# Binder substitutions against Microviridae VP5

The target is VP5 from Microviridae: MMLGVYSVKDTAVNAFLTPFFARTDAEAVRSFSDACMDTKHQFAMHARDYELYRIGTFHDVNGELDTHLGFLVSALSFQVTASVGPEQ

The starting minibinder: SYEEFIRAVDELFDELERAKPDDDALVRIKSEVLATKILFEKLENFDPEEAEERLERLLERVDELDSEDARLARRFIERLLEIIREYRRSQ

Predicted starting complex, target first:
């Protein structure tokens, strides 16, 4: 089985946070979205600073870890704009 | 009709996942399509007009690229826009 390796980049300090595994990019994006939409979470409070990346693949059959840095989505994508359309 | 809308979005996303290998440019587009889907799923009152505006801006960025992957991404974004516009008309 192959697991994707993901990490959130804090662009304010140009550093990647502790990585996590997911079976698919969609699963990783959903997990990230939960934090981005939690108003108490740093990713929601400072959404312009946080970006989700795929950083590699882990192969459980041989313990091999491949690295590949690829941007997925910004935390800004989960921020809903209220300033443009106040009709809610 | 909302259930039909969500099902259409799910089917398009599944099609997008199958259409291309993990190309960095396409992965980014797939993630933005998924983000739109998640917003509709999690926010009952997410404005379809806001979703359209986001995808139109994404389409503008894709228009700056001239690759096979960019052309495929454009087609998927346009299909998602059509689905959203049809949903808006059915309201």
């Amino acid at each position: 089985m192959m697991l994707g390796v993901y990490s959130v980049k804090d662009t304010a300090v140009n550093a990647f946070l502790t990585p996590f595994f997911a079976r698919t990019d969609a699963e990783a994006v959903r997990s990230f979205s939960d934090a981005c939409m939690d108003t108490k979470h740093q990713f929601a409070m400072h959404a312009r600073d946080y970006e989700l990346y795929r950083i590699g693949t882990f192969h459980d059959v041989n313990g091999e870890l491949d690295t590949h840095l690829g941007f997925l989505v910004s935390a800004l994508s989960f921020q809903v704009t209220a300033s443009v359309g106040p009709e809610q | 009709s909302y259930e039909e809308f969500i099902r259409a979005v799910d089917e398009l996303f599944d099609e997008l996942e199958r259409a291309k290998p993990d190309d960095d440019a396409l992965v980014r587009i797939k993630s933005e399509v998924l983000a739109t889907k998640i917003l509709f799923e999690k926010l009952e009152n997410f404005d379809p007009e806001e979703a359209e505006e986001r995808l139109e801006r994404l389409l503008e960025r894709v228009d700056e690229l001239d690759s096979e992957d960019a052309r495929l991404a454009r087609r998927f974004i346009e299909r998602l826009l059509e689905i959203i516009r049809e949903y808006r008309r059915s309201q």

All structures and binding outcomes here are computed predictions, and none has been measured experimentally.

## 1. Asp24 to Ala and Ile38 to Trp

Predicted affinity after Asp24 to Ala and Ile38 to Trp, both in binder helix 2, stands below that of the parent, here the starting design. Neither residue at position 24 holds a steady contact. Ile38 nestles among the target's Val29, Arg30, Ser33 and Phe78, whereas Trp reaches Ala26 and gives up Ser33 and Phe78. Binder Glu41 also loses its salt bridge to target Arg30. The bulky ring is the likelier cause, though the pairing prevents a firm assignment.

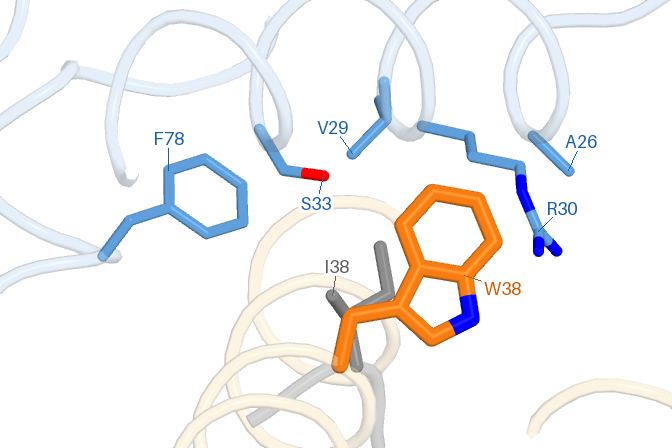
Ile38 to Trp, with the old side chain gray, the new one orange and target Ala26, Val29, Arg30, Ser33 and Phe78 blue. Each close-up shows one of several predicted models, with close polar atoms joined by dashes; only those that persist from model to model count as bonds in the text.

## 2. Ser31 to Met and Glu50 to Met

Against the target, Ser31 to Met in helix 2 with Glu50 to Met in helix 3 makes for an essentially unchanged binder in the prediction. Met31 replaces a hydrogen bond to the backbone of target Leu72 with nonpolar contact there. Met50 trades hydrogen bonds to target Thr81 for contact with Val80. Packing may compensate for the lost bonds, and the parent stays.

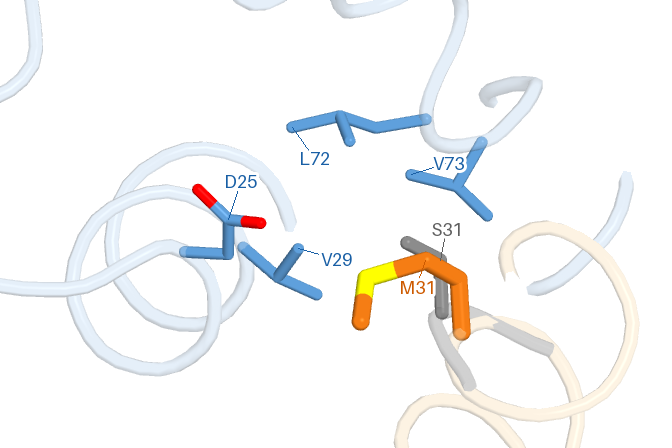
Ser31 to Met beside target Asp25, Val29, Leu72 and Val73.

## 3. Ile38 to Val

Introduced into the binder, Ile38 to Val compromises predicted affinity. One carbon smaller, Val still meets target Val29, Arg30 and Phe78 but no longer reaches Ser33. Binder Glu32 also loses its hydrogen bond to target Ser77. Val probably underfills the site.

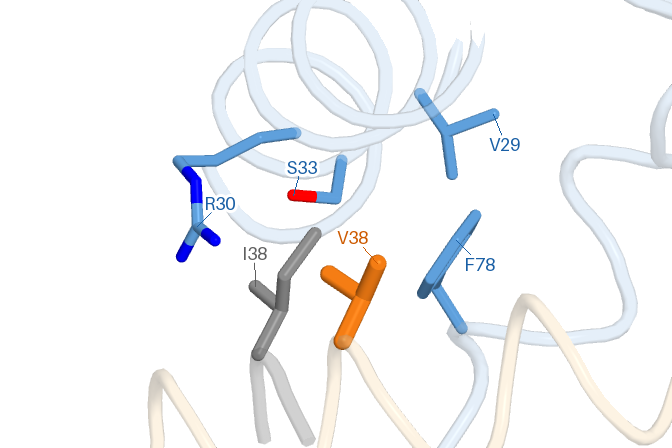
Ile38 to Val among target Val29, Arg30, Ser33 and Phe78.

## 4. Glu50 to Tyr

Computed affinity after Glu50 to Tyr stands below the parent's. The ring rests on target Val80, the hydrogen bonds to Thr81 disappear, and binder Arg54 releases the backbone of target Gln79. Met lost the same Thr81 bonds in candidate 2 without a net penalty, so the rigid ring's effect on its neighbor may matter too.

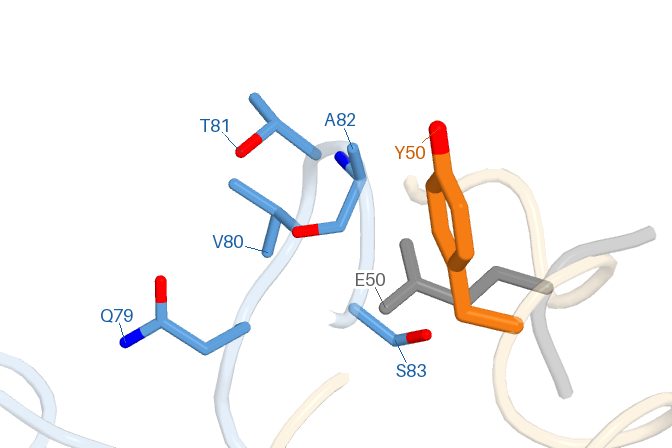
Glu50 to Tyr near target Gln79, Val80 and Thr81, with the old binder overlaid on the new pose.

## 5. Ile38 to Met

Against the target, Ile38 to Met is predicted to make a worse binder. Met keeps target Arg30 and Ser33 but loses Val29 and Phe78, and binder Glu41 again loses its salt bridge. Since Met and Ile are similar in size, the branched shape of Ile appears to matter.

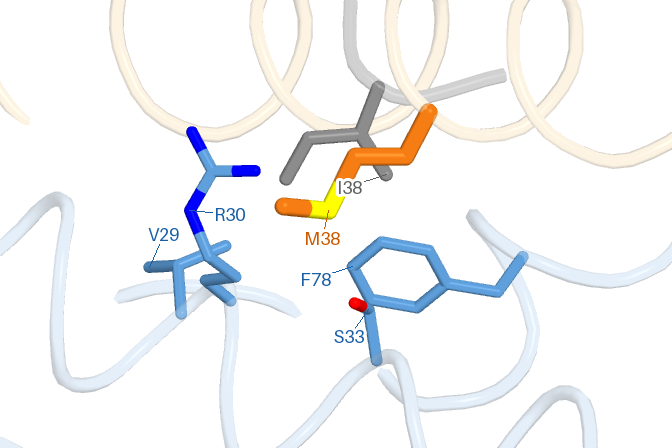
Ile38 to Met among target Val29, Arg30, Ser33 and Phe78.

## 6. Leu39 to Val

Introduced into helix 2, Leu39 to Val leaves modelled affinity roughly conserved. Leu spans target Met37 and Phe78, while the shorter Val touches only Phe78. Reaching Met37 from here seems dispensable. The parent is retained.

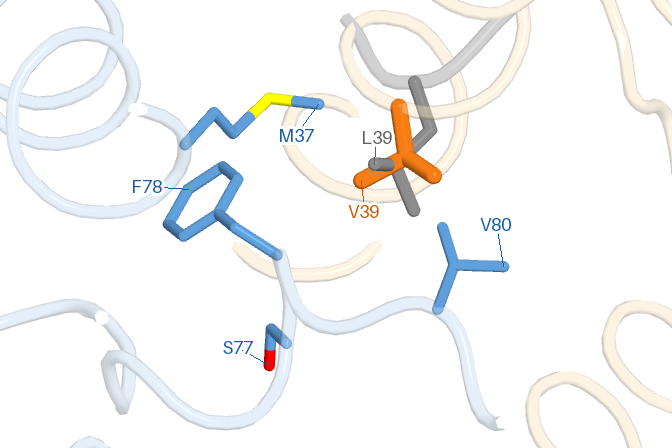
Leu39 to Val near target Met37, Ser77, Phe78 and Val80.

## 7. Leu34 to Lys

Expected affinity after Leu34 to Lys, in helix 2, falls below that of the parent. Leu covers Ala26 and Val29 on a target helix. The Lys variant cannot be placed reliably, so its contacts are unknown, but burying a charge against these nonpolar residues would plausibly be costly.

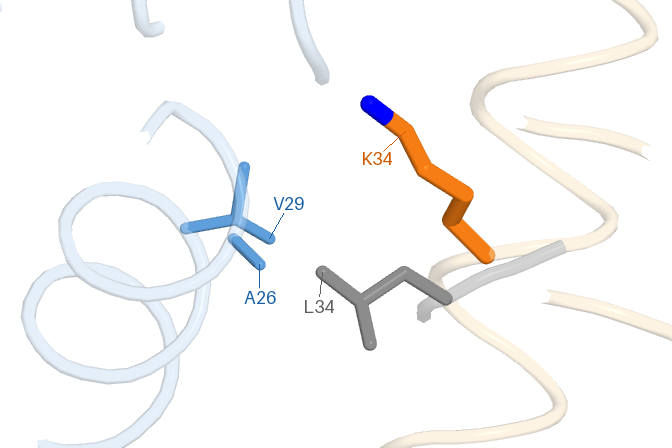
Leu34 to Lys beside target Ala26 and Val29.

## 8. Leu39 to Asn

Leu39 to Asn makes for a binder predicted to be about as good as the parent. Asn loses target Met37, keeps Phe78 and hydrogen bonds to the backbone of Ser77 and Gln79. Meanwhile, binder Glu50 and Arg54 lose backbone bonds to target Thr81 and Gln79, respectively. Gains and losses may cancel, and Leu39 stays.

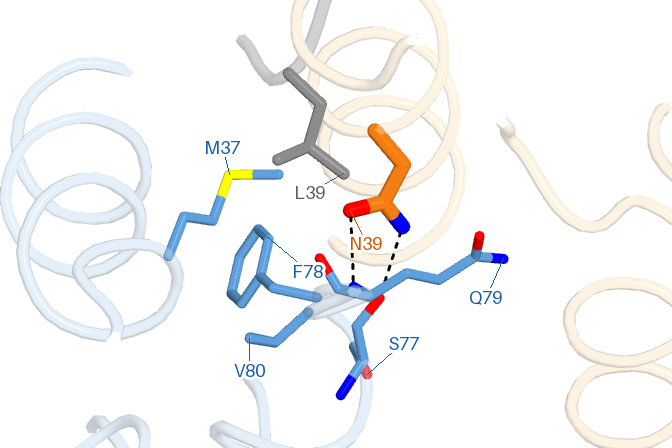
Leu39 to Asn near target Met37, Ser77, Phe78 and Gln79.

## 9. Ala35 to Ser

Introduced into helix 2, Ala35 to Ser lowers computed affinity. Both residues lie against target Phe78, and no contact is lost to explain the decline. One possibility is that the added hydroxyl sheds water without finding a bonding partner.

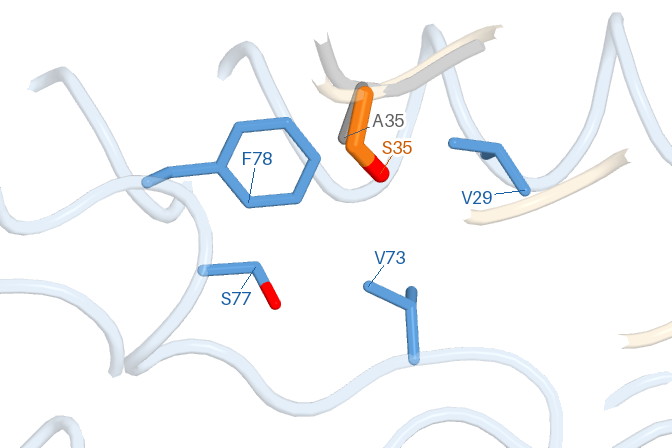
Ala35 to Ser near target Val29, Val73, Ser77 and Phe78.

## 10. Glu32 to Gly and Glu50 to Arg

Predicted affinity after Glu32 to Gly in helix 2 and Glu50 to Arg in helix 3 stands far below the parent's. The parent's glutamates hydrogen bond to target Ser77 and Thr81, respectively, and this candidate has no dependable bound structure. Gly can destabilize a helix and Arg reverses a charge, but their effects cannot be separated.

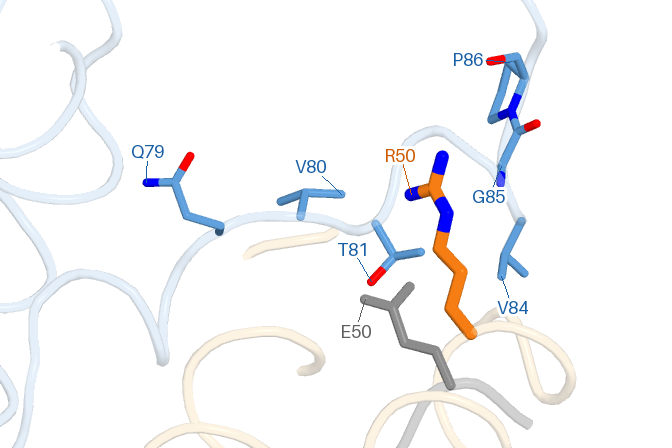
Glu50 to Arg near target Gln79, Val80 and Thr81.

## 11. Arg28 to Gln

Against the target, Arg28 to Gln in helix 2 makes for a better predicted binder. Both side chains lean on Phe71 in a target strand, so the contacts do not account for the gain. A shorter, uncharged residue may be easier to accommodate. This candidate becomes the parent.

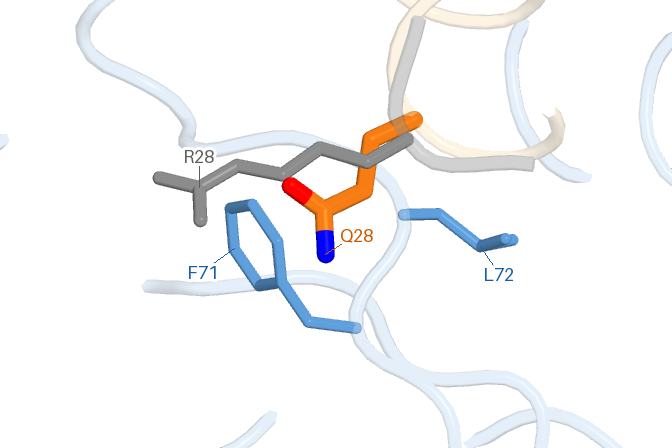
Arg28 to Gln beside target Phe71 and Leu72.

## 12. Ile38 to Phe

Introduced into the new parent, Ile38 to Phe weakens predicted binding. The ring touches target Val29, Arg30 and Ser33 but, like Trp and Met, misses Phe78. With the smaller Val also falling short, this site seems to select for both size and shape.

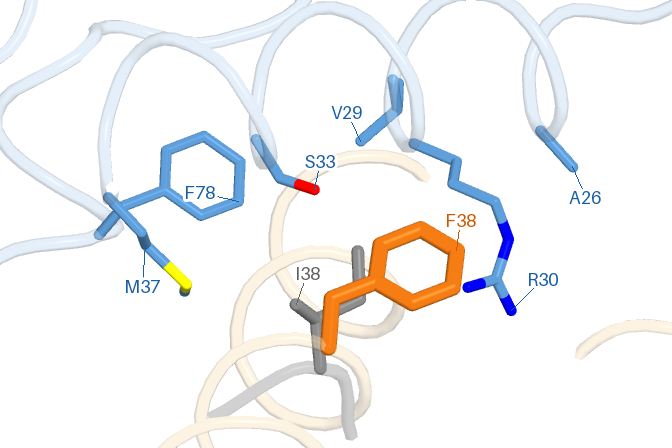
Ile38 to Phe among target Val29, Arg30, Ser33 and Phe78.

## 13. Glu50 to Thr

Modelled affinity after Glu50 to Thr stands below that of the parent. In this parent, Glu touches target Val80 and hydrogen bonds to Thr81. Thr sustains neither contact, and binder Leu43 also leaves Val80. Thr is probably too short to reach this target loop.

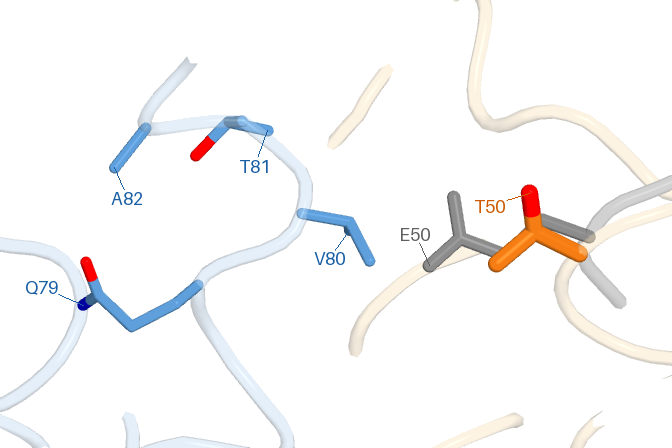
Glu50 to Thr near target Gln79, Val80, Thr81 and Ala82.

## 14. Glu32 to Leu and Glu50 to Asp

Glu32 to Leu with Glu50 to Asp makes for a much worse binder in the prediction. No trustworthy arrangement of the complex emerges. Leu cannot reproduce the side-chain hydrogen bond to target Ser77, and Asp has less reach toward Thr81. Candidate 10 also replaced Glu32, which casts suspicion on that position without isolating it.

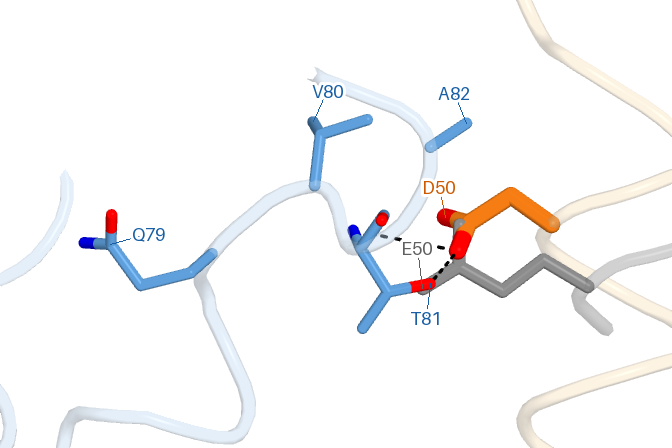
Glu50 to Asp near target Gln79, Val80, Thr81 and Ala82.

## 15. Phe40 to His

Introduced into helix 2, Phe40 to His reduces expected affinity. Neither ring steadily touches the target, but binder Phe46, in the following loop, loses contact with target Val80. The effect is presumably indirect, perhaps through the binder's own packing.

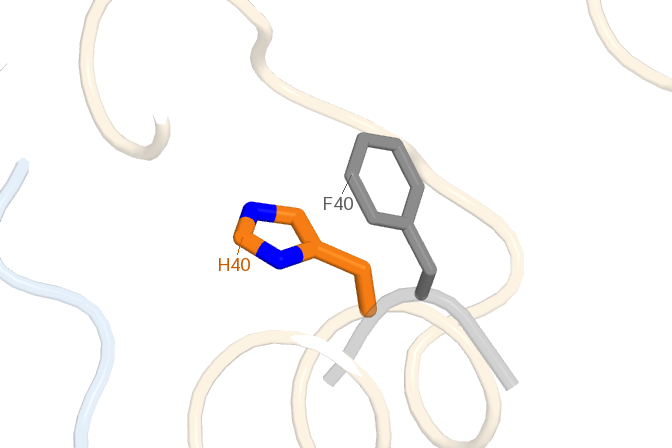
Phe40 to His, with no target residue close enough to draw.

## 16. Gln28 to Ser

Predicted affinity after Gln28 to Ser stands above that of the parent. Ser keeps the contact with target Phe71 and adds a hydrogen bond to the backbone of Leu72. Its short side chain seems to position a hydroxyl well against the strand, extending the trend from Arg to Gln. Ser28 is carried forward.

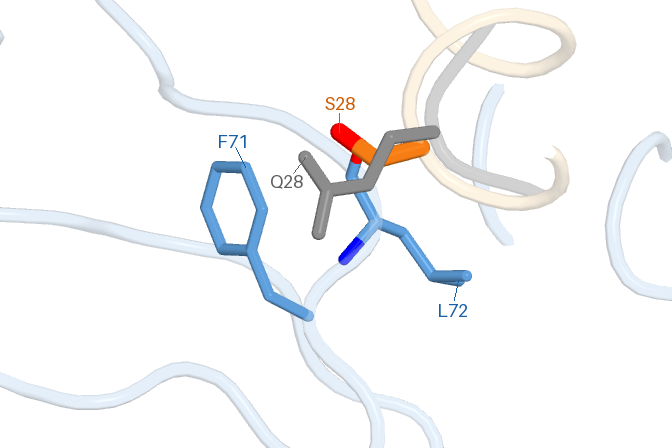
Gln28 to Ser beside target Phe71 and Leu72.

## 17. Leu43 to Lys and Glu53 to Arg

Against the target, Leu43 to Lys in the loop after helix 2, with Glu53 to Arg in helix 3, makes for a better predicted binder. Lys43 abandons Leu's contacts with target Met37 and Val80, and Arg53 only grazes target Thr81, where Glu had no steady contact.

Nearby, binder Leu39 shifts from target Met37 to Gln79, binder Asn45 meets target Val80, and binder Lys42 loses its bonds to target Ser33 and Asp34. This mixed rearrangement does not clearly explain the gain, and neither substitution can be credited alone. Both enter the parent.

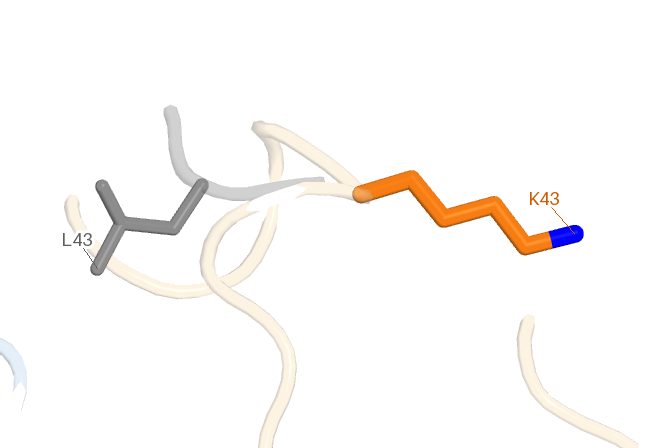
Leu43 to Lys, with the old binder overlaid on the new pose and no target residue near enough to draw.

## 18. Arg54 to Gln

Introduced into helix 3, Arg54 to Gln severely compromises computed affinity. Arg lies against target Ser77 and hydrogen bonds to its backbone, whereas Gln scarcely reaches it. The length and hydrogen bond donors of Arg probably secure helix 3 at the end of this target helix. The parent is kept.

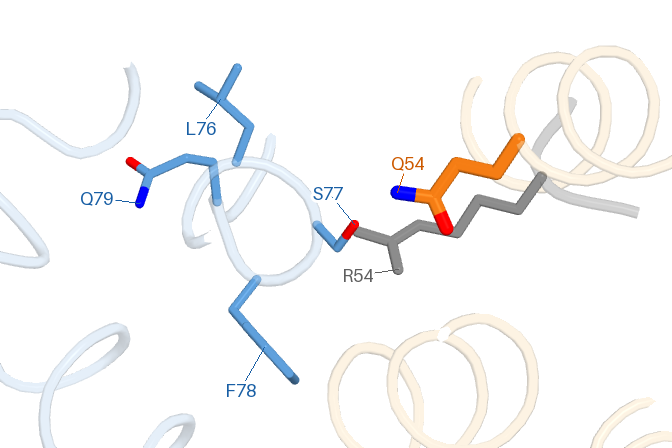
Arg54 to Gln near target Leu76, Ser77, Phe78 and Gln79.

## The resulting design

Candidate 17 is the best overall, with a confidently modelled interface and predicted binding far better than at the start. It carries Arg28 to Ser, Leu43 to Lys and Glu53 to Arg.

Final sequence: SYEEFIRAVDELFDELERAKPDDDALVSIKSEVLATKILFEKKENFDPEEAERRLERLLERVDELDSEDARLARRFIERLLEIIREYRRSQ

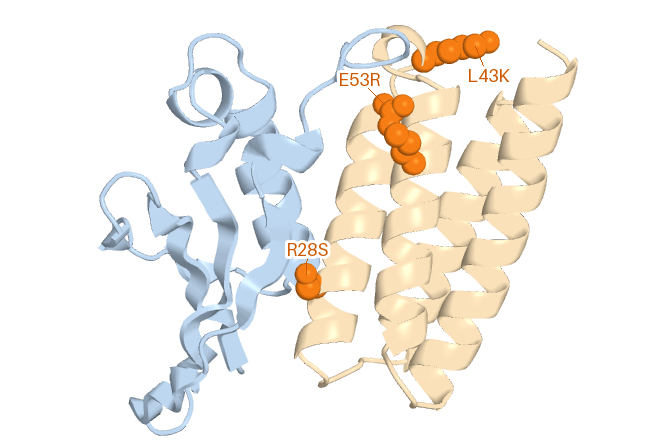
The final complex, with the target pale blue, the binder pale orange and the substituted side chains as orange spheres.

## What VP5 wants from a binder

The predictions favor a nonpolar core on binder helix 2: Leu34 against target Ala26 and Val29, a small Ala35 against Phe78, and branched Ile38 among Arg30, Ser33 and Phe78. Position 39 is more permissive, accepting Leu, Val or Asn.

Around this core, they favor well-placed polar groups. A small, neutral Ser28 bonds to the backbone of target Leu72, and a long Arg54 bonds to that of Ser77. Binder Glu32 and Glu41 pair with target Ser77 and Arg30, although neither is tested alone. Lys43 and Arg53 are favored as a pair. At position 50, Glu is preferred to Tyr or Thr, though it holds no steady contact in the final model.

The predictions argue against resizing or reshaping Ile38, placing Lys at 34 or Ser at 35, shortening Arg54 to Gln, and replacing Glu32 and Glu50 together. They also favor keeping Phe40, which appears to support binding without touching the target.